Engineer: The feature that stands out on this target is a tryptophan on an exposed strand, with several of the binder's side chains gathered around it. The target is prostate and testis expressed 1 from bats (Chiroptera), possibly just one domain of it, and the binder is a 66-residue miniprotein. Here are the two chains.

Target: MDRSLLRGLPVLFCCFRVLSGSFLDREYADSVQCTMCHIKFPGQKCTKGRGICFATTEEACTVGTIVKSDGTPWLTFMGCLKNCANVNNIKWSIYFVNFQCCRSHHFCNEQI
Starting binder: QINFESDEDPAAYRLSMFGSPEERLDYLKELRKAAKNPGEKDILNSYLSVLKREYPEEYKEFLKEQ

Backbone model:
């Protein structure tokens, strides 16, 4: 009983953290870290421009992919983009292009 | 606003993502090396049409390369 109440201190601390969490997380504030890769081919590491970029409040993490009509990917790119917009299955020659944008958490574009 | 009415519109959007002329040119050089089949070359040509129109000095620099 007493030990359960002492173990409950983290619970009280968590409740205190919840009250303090009335500020939307600080990590949401001004910038989000994004994966940067200017060009990546299937099955390979980033060929050019590997790194991290910081998306400002008007930017988002982005990932773009170019895919053939048969589903075979050709290349991927990632980075930070101002006024980023989601675009799906836009025809580009015999290929299709997708752009996805996110700001939900650091490196959210790595798992898109 | 994104409006992909032609093959060049996705190229324009992609080329706008680079923070410097050097990064843009490096991307296109890698793409040129990788573009082997006709479809991939069509994509490269879409980039070059945009580069010529929107970034003419970079287009001239790109042409100096093999």
């Amino acid at each position: 009983m007493d030990r359960s109440l002492l173990r409950g201190l983290p619970v009280l601390f968590c409740c205190f953290r919840v009250l303090s969490g009335s500020f939307l997380d600080r990590e949401y504030a001004d910038s989000v870290q994004c994966t940067m890769c200017h060009i990546k081919f299937p099955g390979q590491k980033c060929t050019k421009g590997r790194g991290i970029c910081f998306a400002t409040t008007e930017e988002a993490c982005t990932v773009g992919t170019i895919v053939k009509s048969d589903g075979t990917p050709w290349l991927t790119f990632m980075g930070c983009l101002k006024n980023c917009a989601n675009v799906n299955n836009i025809k580009w020659s015999i290929y299709f292009v997708n752009f996805q944008c996110c700001r939900s958490h650091h490196f959210c574009n790595e798992q898109i | 606003q994104i409006n992909f009415e032609s093959d060049e519109d996705p190229a324009a959007y992609r080329l706008s993502m680079f923070g410097s002329p050097e990064e843009r040119l490096d991307y296109l050089k890698e793409l040129r090396k990788a573009a082997k089949n006709p479809g991939e070359k069509d994509i490269l040509n879409s980039y070059l049409s945009v580069l010529k129109r929107e970034y003419p000095e970079e287009y001239k620099e790109f042409l100096k390369e093999q």

Analyst: That tryptophan is the target's Trp92. In the starting model, the binder's Pro10, Ala11, Ile43 and Tyr47 all lie against it. Around it are more greasy strand residues, including Trp74, Phe77, Leu81 and Phe99, plus a few polar spots such as Lys68 and Ser93. Everything said here about structure or binding is a model's output; none of it has been measured.

Engineer: The first trial is at Tyr47, on helix 3 against the target's Trp92. Does leucine in place of Tyr47 undermine what the starting design already does well?

Analyst: No, it is predicted to build on it, by a large margin, so the edit is carried forward. Leu47 still rests on Trp92. Elsewhere the binder's Pro10 gains Ile90, Arg14 gains Trp92 and Leu31 gains Ile39. A likely reason is that leucine keeps the greasy contact without placing a polar hydroxyl near it.

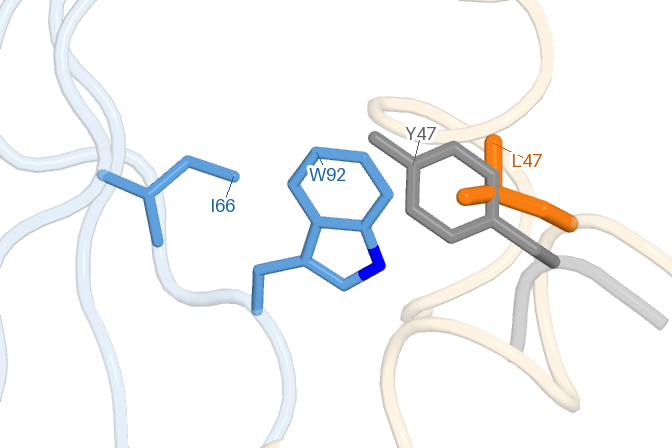
Leucine in place of Tyr47, near the target's Ile66 and Trp92, with the old side chain gray, the new one orange and the target's residues blue. Throughout, dashed lines are the polar contacts of just the one model drawn; the text goes by what most predictions agree on, which may be fewer bonds.

Engineer: Glu40 is also on helix 3, and it reaches the target's Lys68, Trp74 and Tyr95. Could valine in place of Glu40 weaken the interaction?

Analyst: Yes, the prediction is that it weakens it greatly, and the edit is dropped. Glu40 forms a salt bridge with Lys68, hydrogen-bonds to Trp74 and lies against Trp74 and Tyr95. With valine the whole binder settles in a different pose, where Val40 touches Leu81 and Phe99 instead. Valine has no charge to offer Lys68, which probably contributes to the loss.

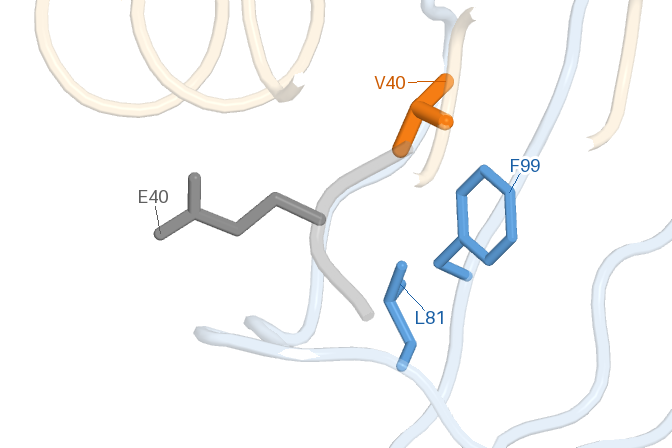
Valine in place of Glu40, with the old binder laid onto the new pose, near the target's Leu81 and Phe99.

Engineer: Arg14 on helix 1 hydrogen-bonds to the backbone of the target's His38 and lies along Phe77 and Trp92. Does leucine in place of Arg14 give better affinity than the best design so far?

Analyst: Yes, better predicted affinity, a plain gain, and the edit is kept. The hydrogen bond to His38 goes, but Leu14 stays on Phe77 and Trp92. The binder's Met17 shifts from Thr62 and Leu81 to Gly79, Asp42 now touches Ser93, and Ser46 touches Trp92. Asp7 loses a backbone hydrogen bond to Trp92. The inference is that an uncharged side chain suits these two aromatic neighbors better than a charged one.

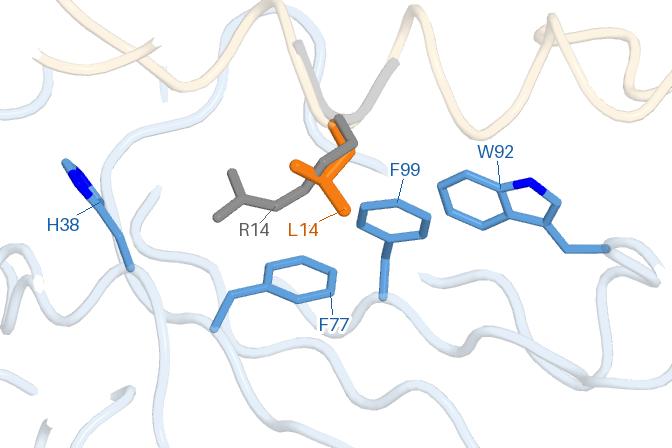
Leucine in place of Arg14, near the target's His38, Phe77, Trp92 and Phe99.

Engineer: Phe18 sits in the loop after helix 1, against the target's His38. Does isoleucine in place of Phe18 make the association less stable?

Analyst: Yes, much less stable, according to the model, so Phe18 stays. Ile18 still touches His38, and Asp7 regains its backbone hydrogen bond to Trp92. Against that, Phe4 loses Val87, Pro10 loses Ile90 and Asp26 loses Lys48. The flat aromatic ring may matter beside His38, though the contacts alone do not account for so large a drop.

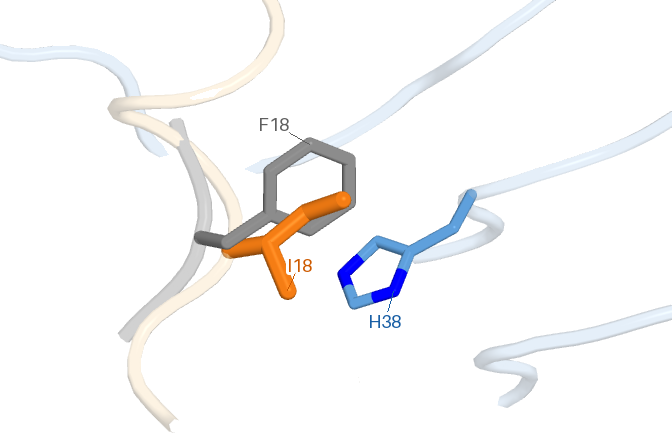
Isoleucine in place of Phe18, near the target's His38.

Engineer: Asp42 on helix 3 hydrogen-bonds to the target's Ser93 and also lies against it. Does leucine in place of Asp42 undermine what the best design so far does well?

Analyst: Yes, the model expects it to undermine it badly, and the edit is not kept. No reliable placement of the edited binder emerges, so there are no new contacts to read. What can be said is that leucine's side chain cannot hydrogen-bond to Ser93 as aspartate's does, which is a plausible part of the problem.

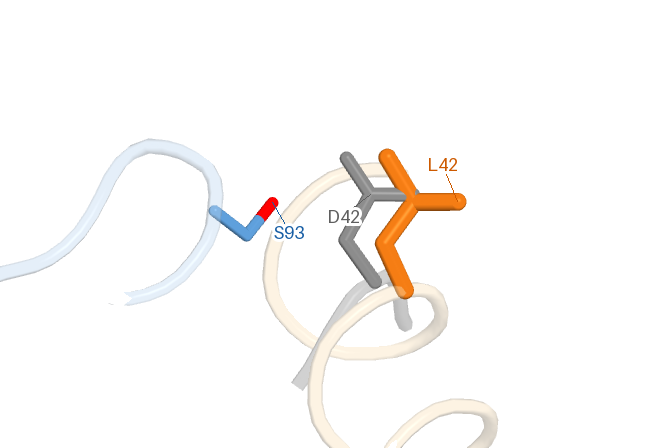
Leucine in place of Asp42, near the target's Ser93.

Engineer: Tyr27 on helix 2 rests on the target's His38 and Ile39. Could phenylalanine in place of Tyr27 weaken the interaction?

Analyst: Unlikely; it is predicted to strengthen it, a plain improvement, and the edit is carried forward. Phe27 keeps His38 and Ile39 and adds Leu75, while the binder's Ala35 lets go of Trp74. Tyr27's hydroxyl had no hydrogen bond to the target in the model, so removing it probably costs little and leaves a greasier ring on a greasy patch.

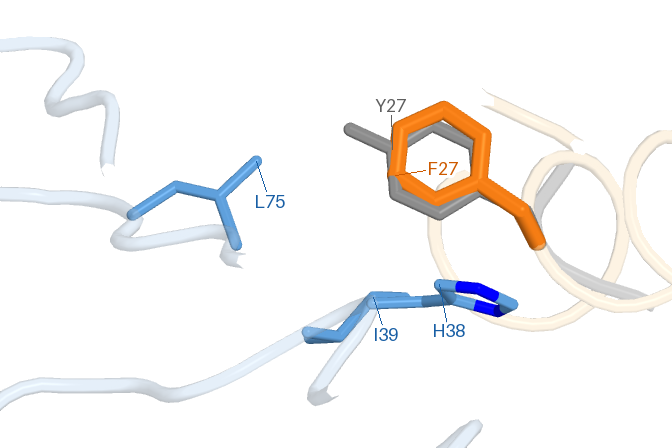
Phenylalanine in place of Tyr27, near the target's His38, Ile39 and Leu75.

Engineer: Ser20 is in the loop between helices 1 and 2. Does threonine in place of Ser20 give better affinity than the best design so far?

Analyst: No, about equal predicted affinity, so serine stays. Neither side chain has a lasting contact with the target. A small change that far from the surface would be expected to matter little.

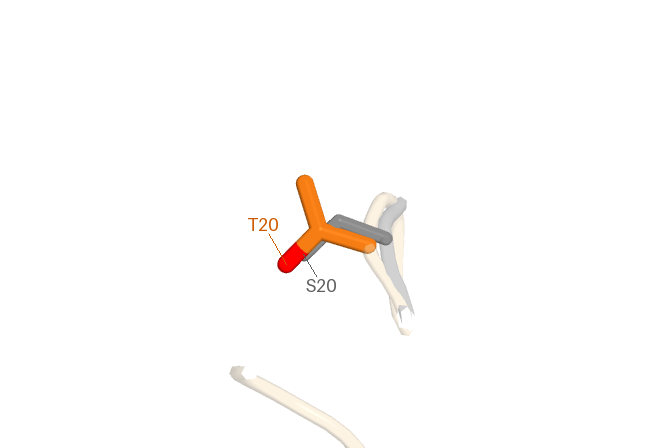
Threonine in place of Ser20, with no target residue close enough to be drawn.

Engineer: Pro10, at the start of helix 1, lies against the target's Ile90 and Trp92. Does isoleucine in place of Pro10 make the association less stable?

Analyst: No, predicted stability is about the same, and proline is retained. Ile10 holds Ile90 and Trp92 and adds Val97. Ile2 also picks up Ala85, and Ala35 returns to Trp74. Both side chains are greasy and moderate in size, which fits the even result, but the added contacts bring no predicted advantage.

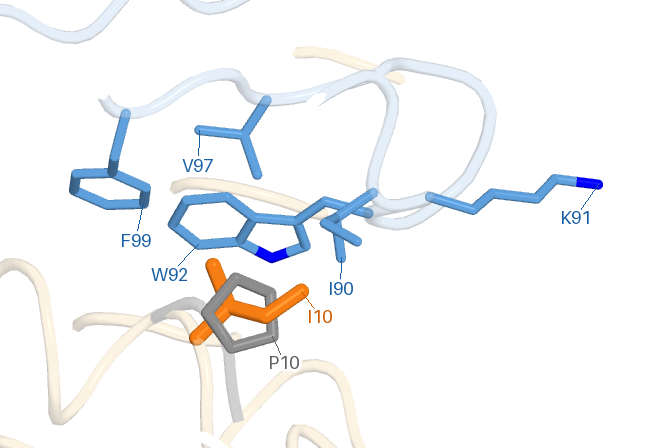
Isoleucine in place of Pro10, near the target's Ile90, Lys91, Trp92, Val97 and Phe99.

Engineer: Glu23 on helix 2 touches the target's His38. Does alanine in place of Glu23 undermine what the best design so far does well?

Analyst: Yes, it is predicted to undermine it severely, so Glu23 remains. Ala23 still touches His38, and there are gains: Met17 reaches Phe99, Phe18 reaches Phe77, and Asp26 hydrogen-bonds to His38. The losses are on helix 1, where Tyr13 gives up Leu81 and its hydrogen bond to the backbone of Asn83, and Met17 gives up Gly79. Losing glutamate's size and charge may be to blame, but the contacts do not settle it.

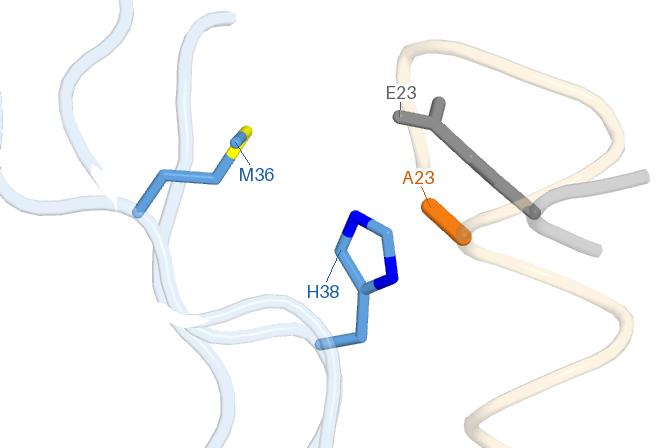
Alanine in place of Glu23, near the target's Met36 and His38.

Engineer: Gly19 is in the loop after helix 1 and has no lasting contact with the target. Could lysine in place of Gly19 weaken the interaction?

Analyst: Unlikely; it should stay similar by prediction, and glycine is kept. Lys19 forms a salt bridge with the target's Glu59, a sensible pairing of opposite charges. It still earns no predicted gain. One possible reason is that a charge pair exposed to water often adds little.

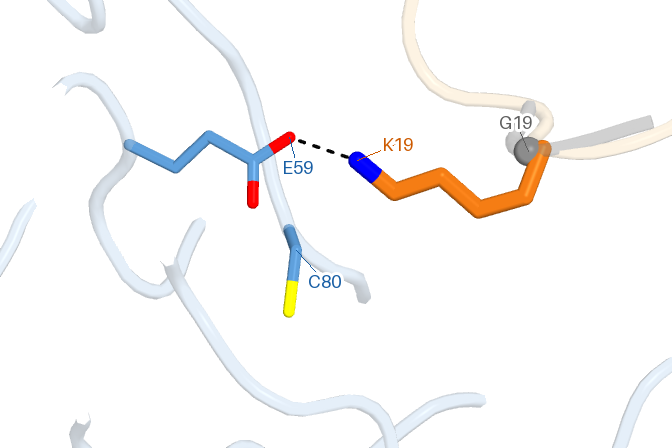
Lysine in place of Gly19, near the target's Glu59 and Cys80.

Engineer: Ser16 on helix 1 only grazes the target's Leu81. Does glutamine in place of Ser16 give better affinity than the best design so far?

Analyst: No, about equal predicted affinity, and serine stays. The longer Gln16 grazes Lys82 as well as Leu81, and Met17 gains His38. Such marginal contact on either side of the edit is consistent with a small effect.

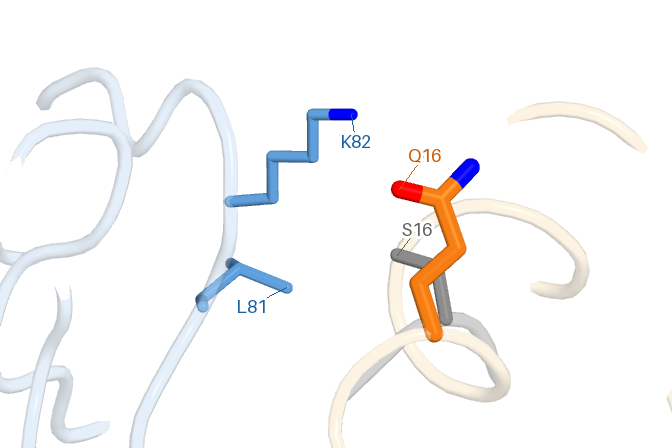
Glutamine in place of Ser16, near the target's Leu81 and Lys82.

Engineer: Ala11 on helix 1 lies directly on the target's Trp92. Does glycine in place of Ala11 make the association less stable?

Analyst: Yes, far less stable, the model predicts, so alanine stays. Gly11 hardly meets Trp92. Asp7 loses both its contact with Trp92 and its hydrogen bond to the backbone of Ser93, and Pro10 trades Ile90 for Val97. Glycine has no side chain to cover the tryptophan, and it also tends to loosen a helix, so either effect could contribute.

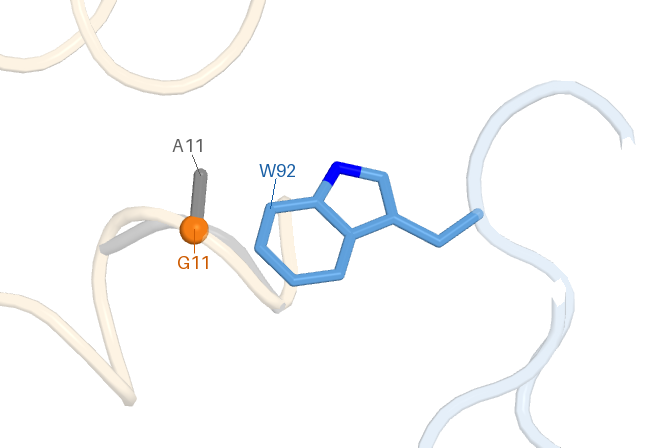
Glycine in place of Ala11, near the target's Trp92.

Engineer: Asn37, in the loop before helix 3, hydrogen-bonds to the target's Tyr95. Does threonine in place of Asn37 undermine what the best design so far does well?

Analyst: No, it is predicted to keep pace, without improving on it, so asparagine is retained. Thr37 also hydrogen-bonds to Tyr95. Both side chains are polar, which probably explains why they are interchangeable here.

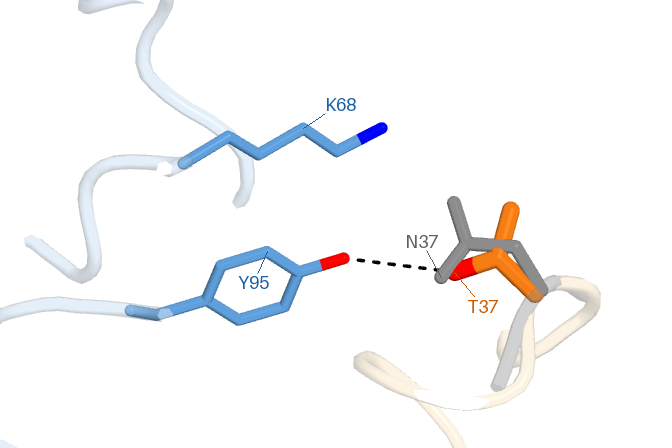
Threonine in place of Asn37, near the target's Lys68 and Tyr95.

Engineer: Ser46 on helix 3 hydrogen-bonds to the target's Trp92 and lies against it. Could arginine in place of Ser46 weaken the interaction?

Analyst: Yes, it likely weakens it, and the predicted loss is large; serine stays. Arg46 leaves Trp92 and rests on Ser93 instead. Asp7 again loses Trp92 and the backbone of Ser93, and Pro10 loses Ile90. Arginine is much bulkier than serine, so crowding near Trp92 is a reasonable guess.

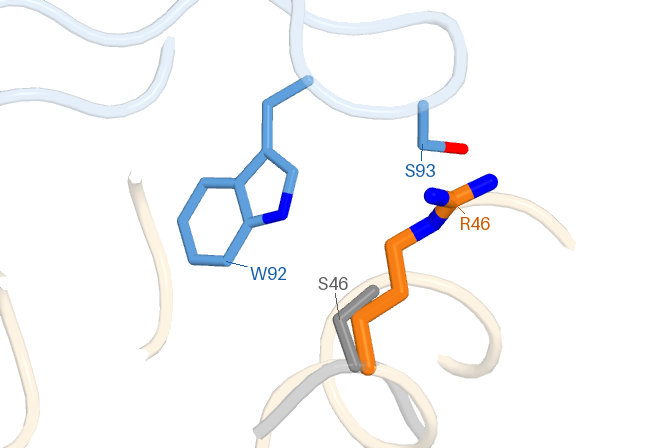
Arginine in place of Ser46, near the target's Trp92 and Ser93.

Engineer: Back to Ala11, on the target's Trp92. Does asparagine in place of Ala11 give better affinity than the best design so far?

Analyst: No, much poorer predicted affinity, and alanine is kept. The model finds no placement it can trust, so the new contacts are unknown. Asparagine is larger and polar where alanine is small and greasy, which may suit the face of Trp92 poorly.

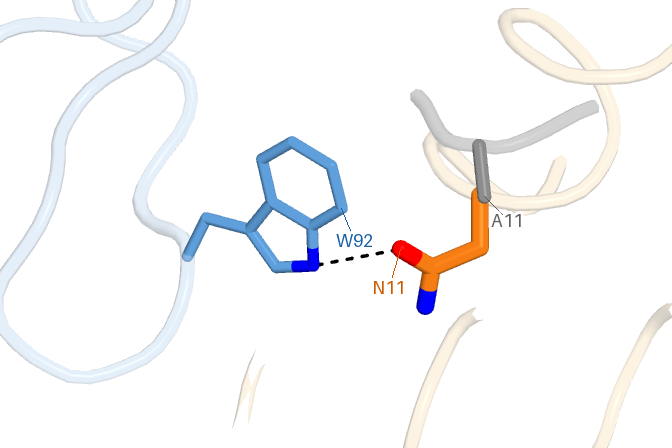
Asparagine in place of Ala11, near the target's Trp92.

Engineer: And Glu40 again, which in the best design so far hydrogen-bonds to the target's Trp74 and touches Trp74 and Tyr95. Does tryptophan in place of Glu40 make the association less stable?

Analyst: Yes, far less stable by prediction, so glutamate stays. Here too the model cannot settle on a dependable pose. Tryptophan is bulky and lacks glutamate's negative charge, and either difference could be responsible.

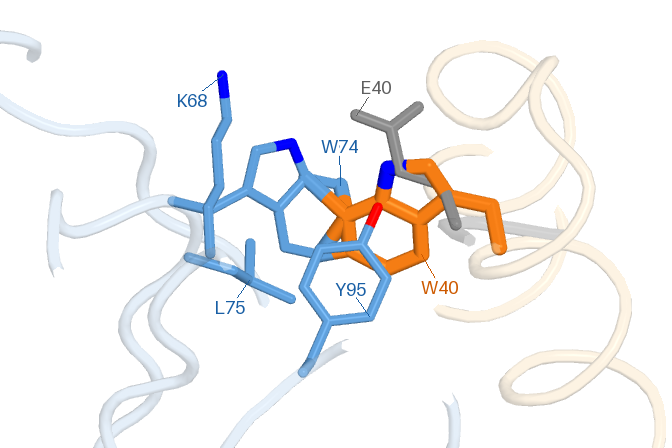
Tryptophan in place of Glu40, near the target's Lys68, Trp74, Leu75 and Tyr95.

Engineer: Tyr13 on helix 1 rests on the target's Leu81 and Phe99 and hydrogen-bonds to the backbone of Asn83 and Ala85. Does serine in place of Tyr13 undermine what the best design so far does well?

Analyst: Yes, heavily, according to the prediction, and tyrosine is retained. Ser13 just skims Leu81 and Phe99, and both backbone hydrogen bonds vanish. Asp7 loses Trp92 and the backbone of Ser93, and Asp42 loses its contact with Ser93; Pro10 gains Val97. Serine is probably too small to replace the aromatic ring.

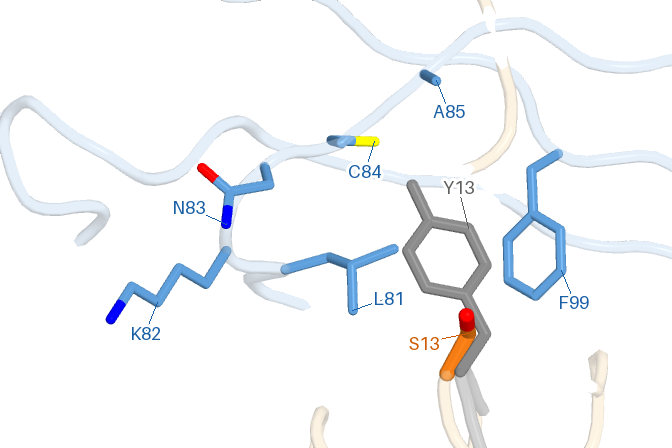
Serine in place of Tyr13, near the target's Leu81, Lys82, Asn83, Cys84, Ala85 and Phe99.

Engineer: Pro10 once more, against the target's Ile90 and Trp92. Could tryptophan in place of Pro10 weaken the interaction?

Analyst: Yes, it is predicted to weaken it greatly, so proline stays. Trp10 keeps Trp92 and adds Val87 and Val97 but drops Ile90. Ile2 gains Ala85, Met17 gains Leu81 and Leu31 gains Ile39, while Phe4 loses Ile90, Met17 loses Gly79 and Asp42 loses Ser93. Tryptophan's bulk may push its neighbors out of place.

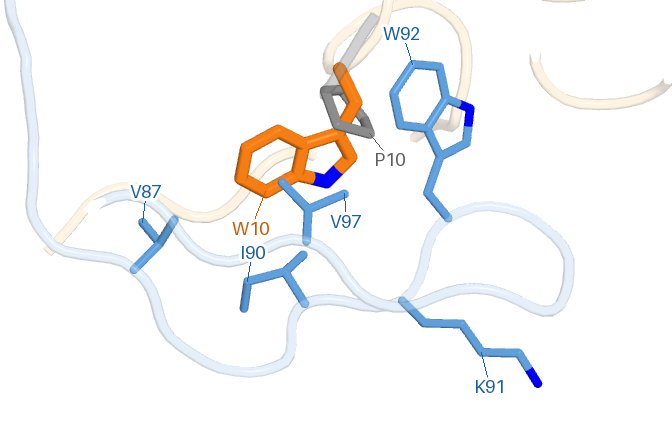
Tryptophan in place of Pro10, near the target's Val87, Ile90, Lys91, Trp92 and Val97.

Engineer: Which design stands as the overall best, then?

Analyst: The one carrying three edits: leucine in place of Tyr47, leucine in place of Arg14 and phenylalanine in place of Tyr27. It is predicted to bind far better than the starting design, and the model is confident of its interface.

Final binder: QINFESDEDPAAYLLSMFGSPEERLDFLKELRKAAKNPGEKDILNSLLSVLKREYPEEYKEFLKEQ

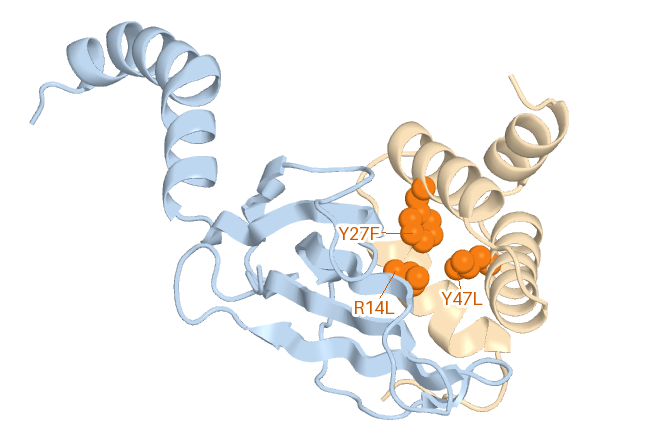
The whole final complex, with the target pale blue, the binder pale orange and the side chains that differ from the start shown as orange spheres.

Engineer: What does this target want from a binder?

Analyst: The predictions favor a greasy surface with a few well-placed polar groups. Around the target's Trp92, they favor leucine at binder positions 14 and 47, and a small, nonpolar alanine at 11, where both glycine and asparagine fare badly. Position 10 accepts proline or isoleucine but not tryptophan, so greasiness alone is not enough; size seems to count.

Aromatic side chains do well at three places: phenylalanine at 27 on His38, Ile39 and Leu75, phenylalanine at 18 on His38, and tyrosine at 13, which combines ring contacts with hydrogen bonds to the target's backbone.

The polar positions are just as demanding. Glutamate at 40 serves Trp74 and Tyr95, and both valine and tryptophan fail there. Aspartate at 42 suits Ser93, and a small serine at 46 suits Trp92. Glutamate at 23 is also favored over alanine, for reasons the contacts leave unclear. Position 37 seems content with either polar side chain tried.

What to avoid, then, is bulk at 10 or 46, loss of the ring at 13 or 18, and greasy replacements at 40 or 42. Positions 16, 19 and 20 offer little: the edits tried there change almost nothing, even when one adds a salt bridge. Each of these lessons rests on only one or two substitutions per position, so they are leads to test, not rules.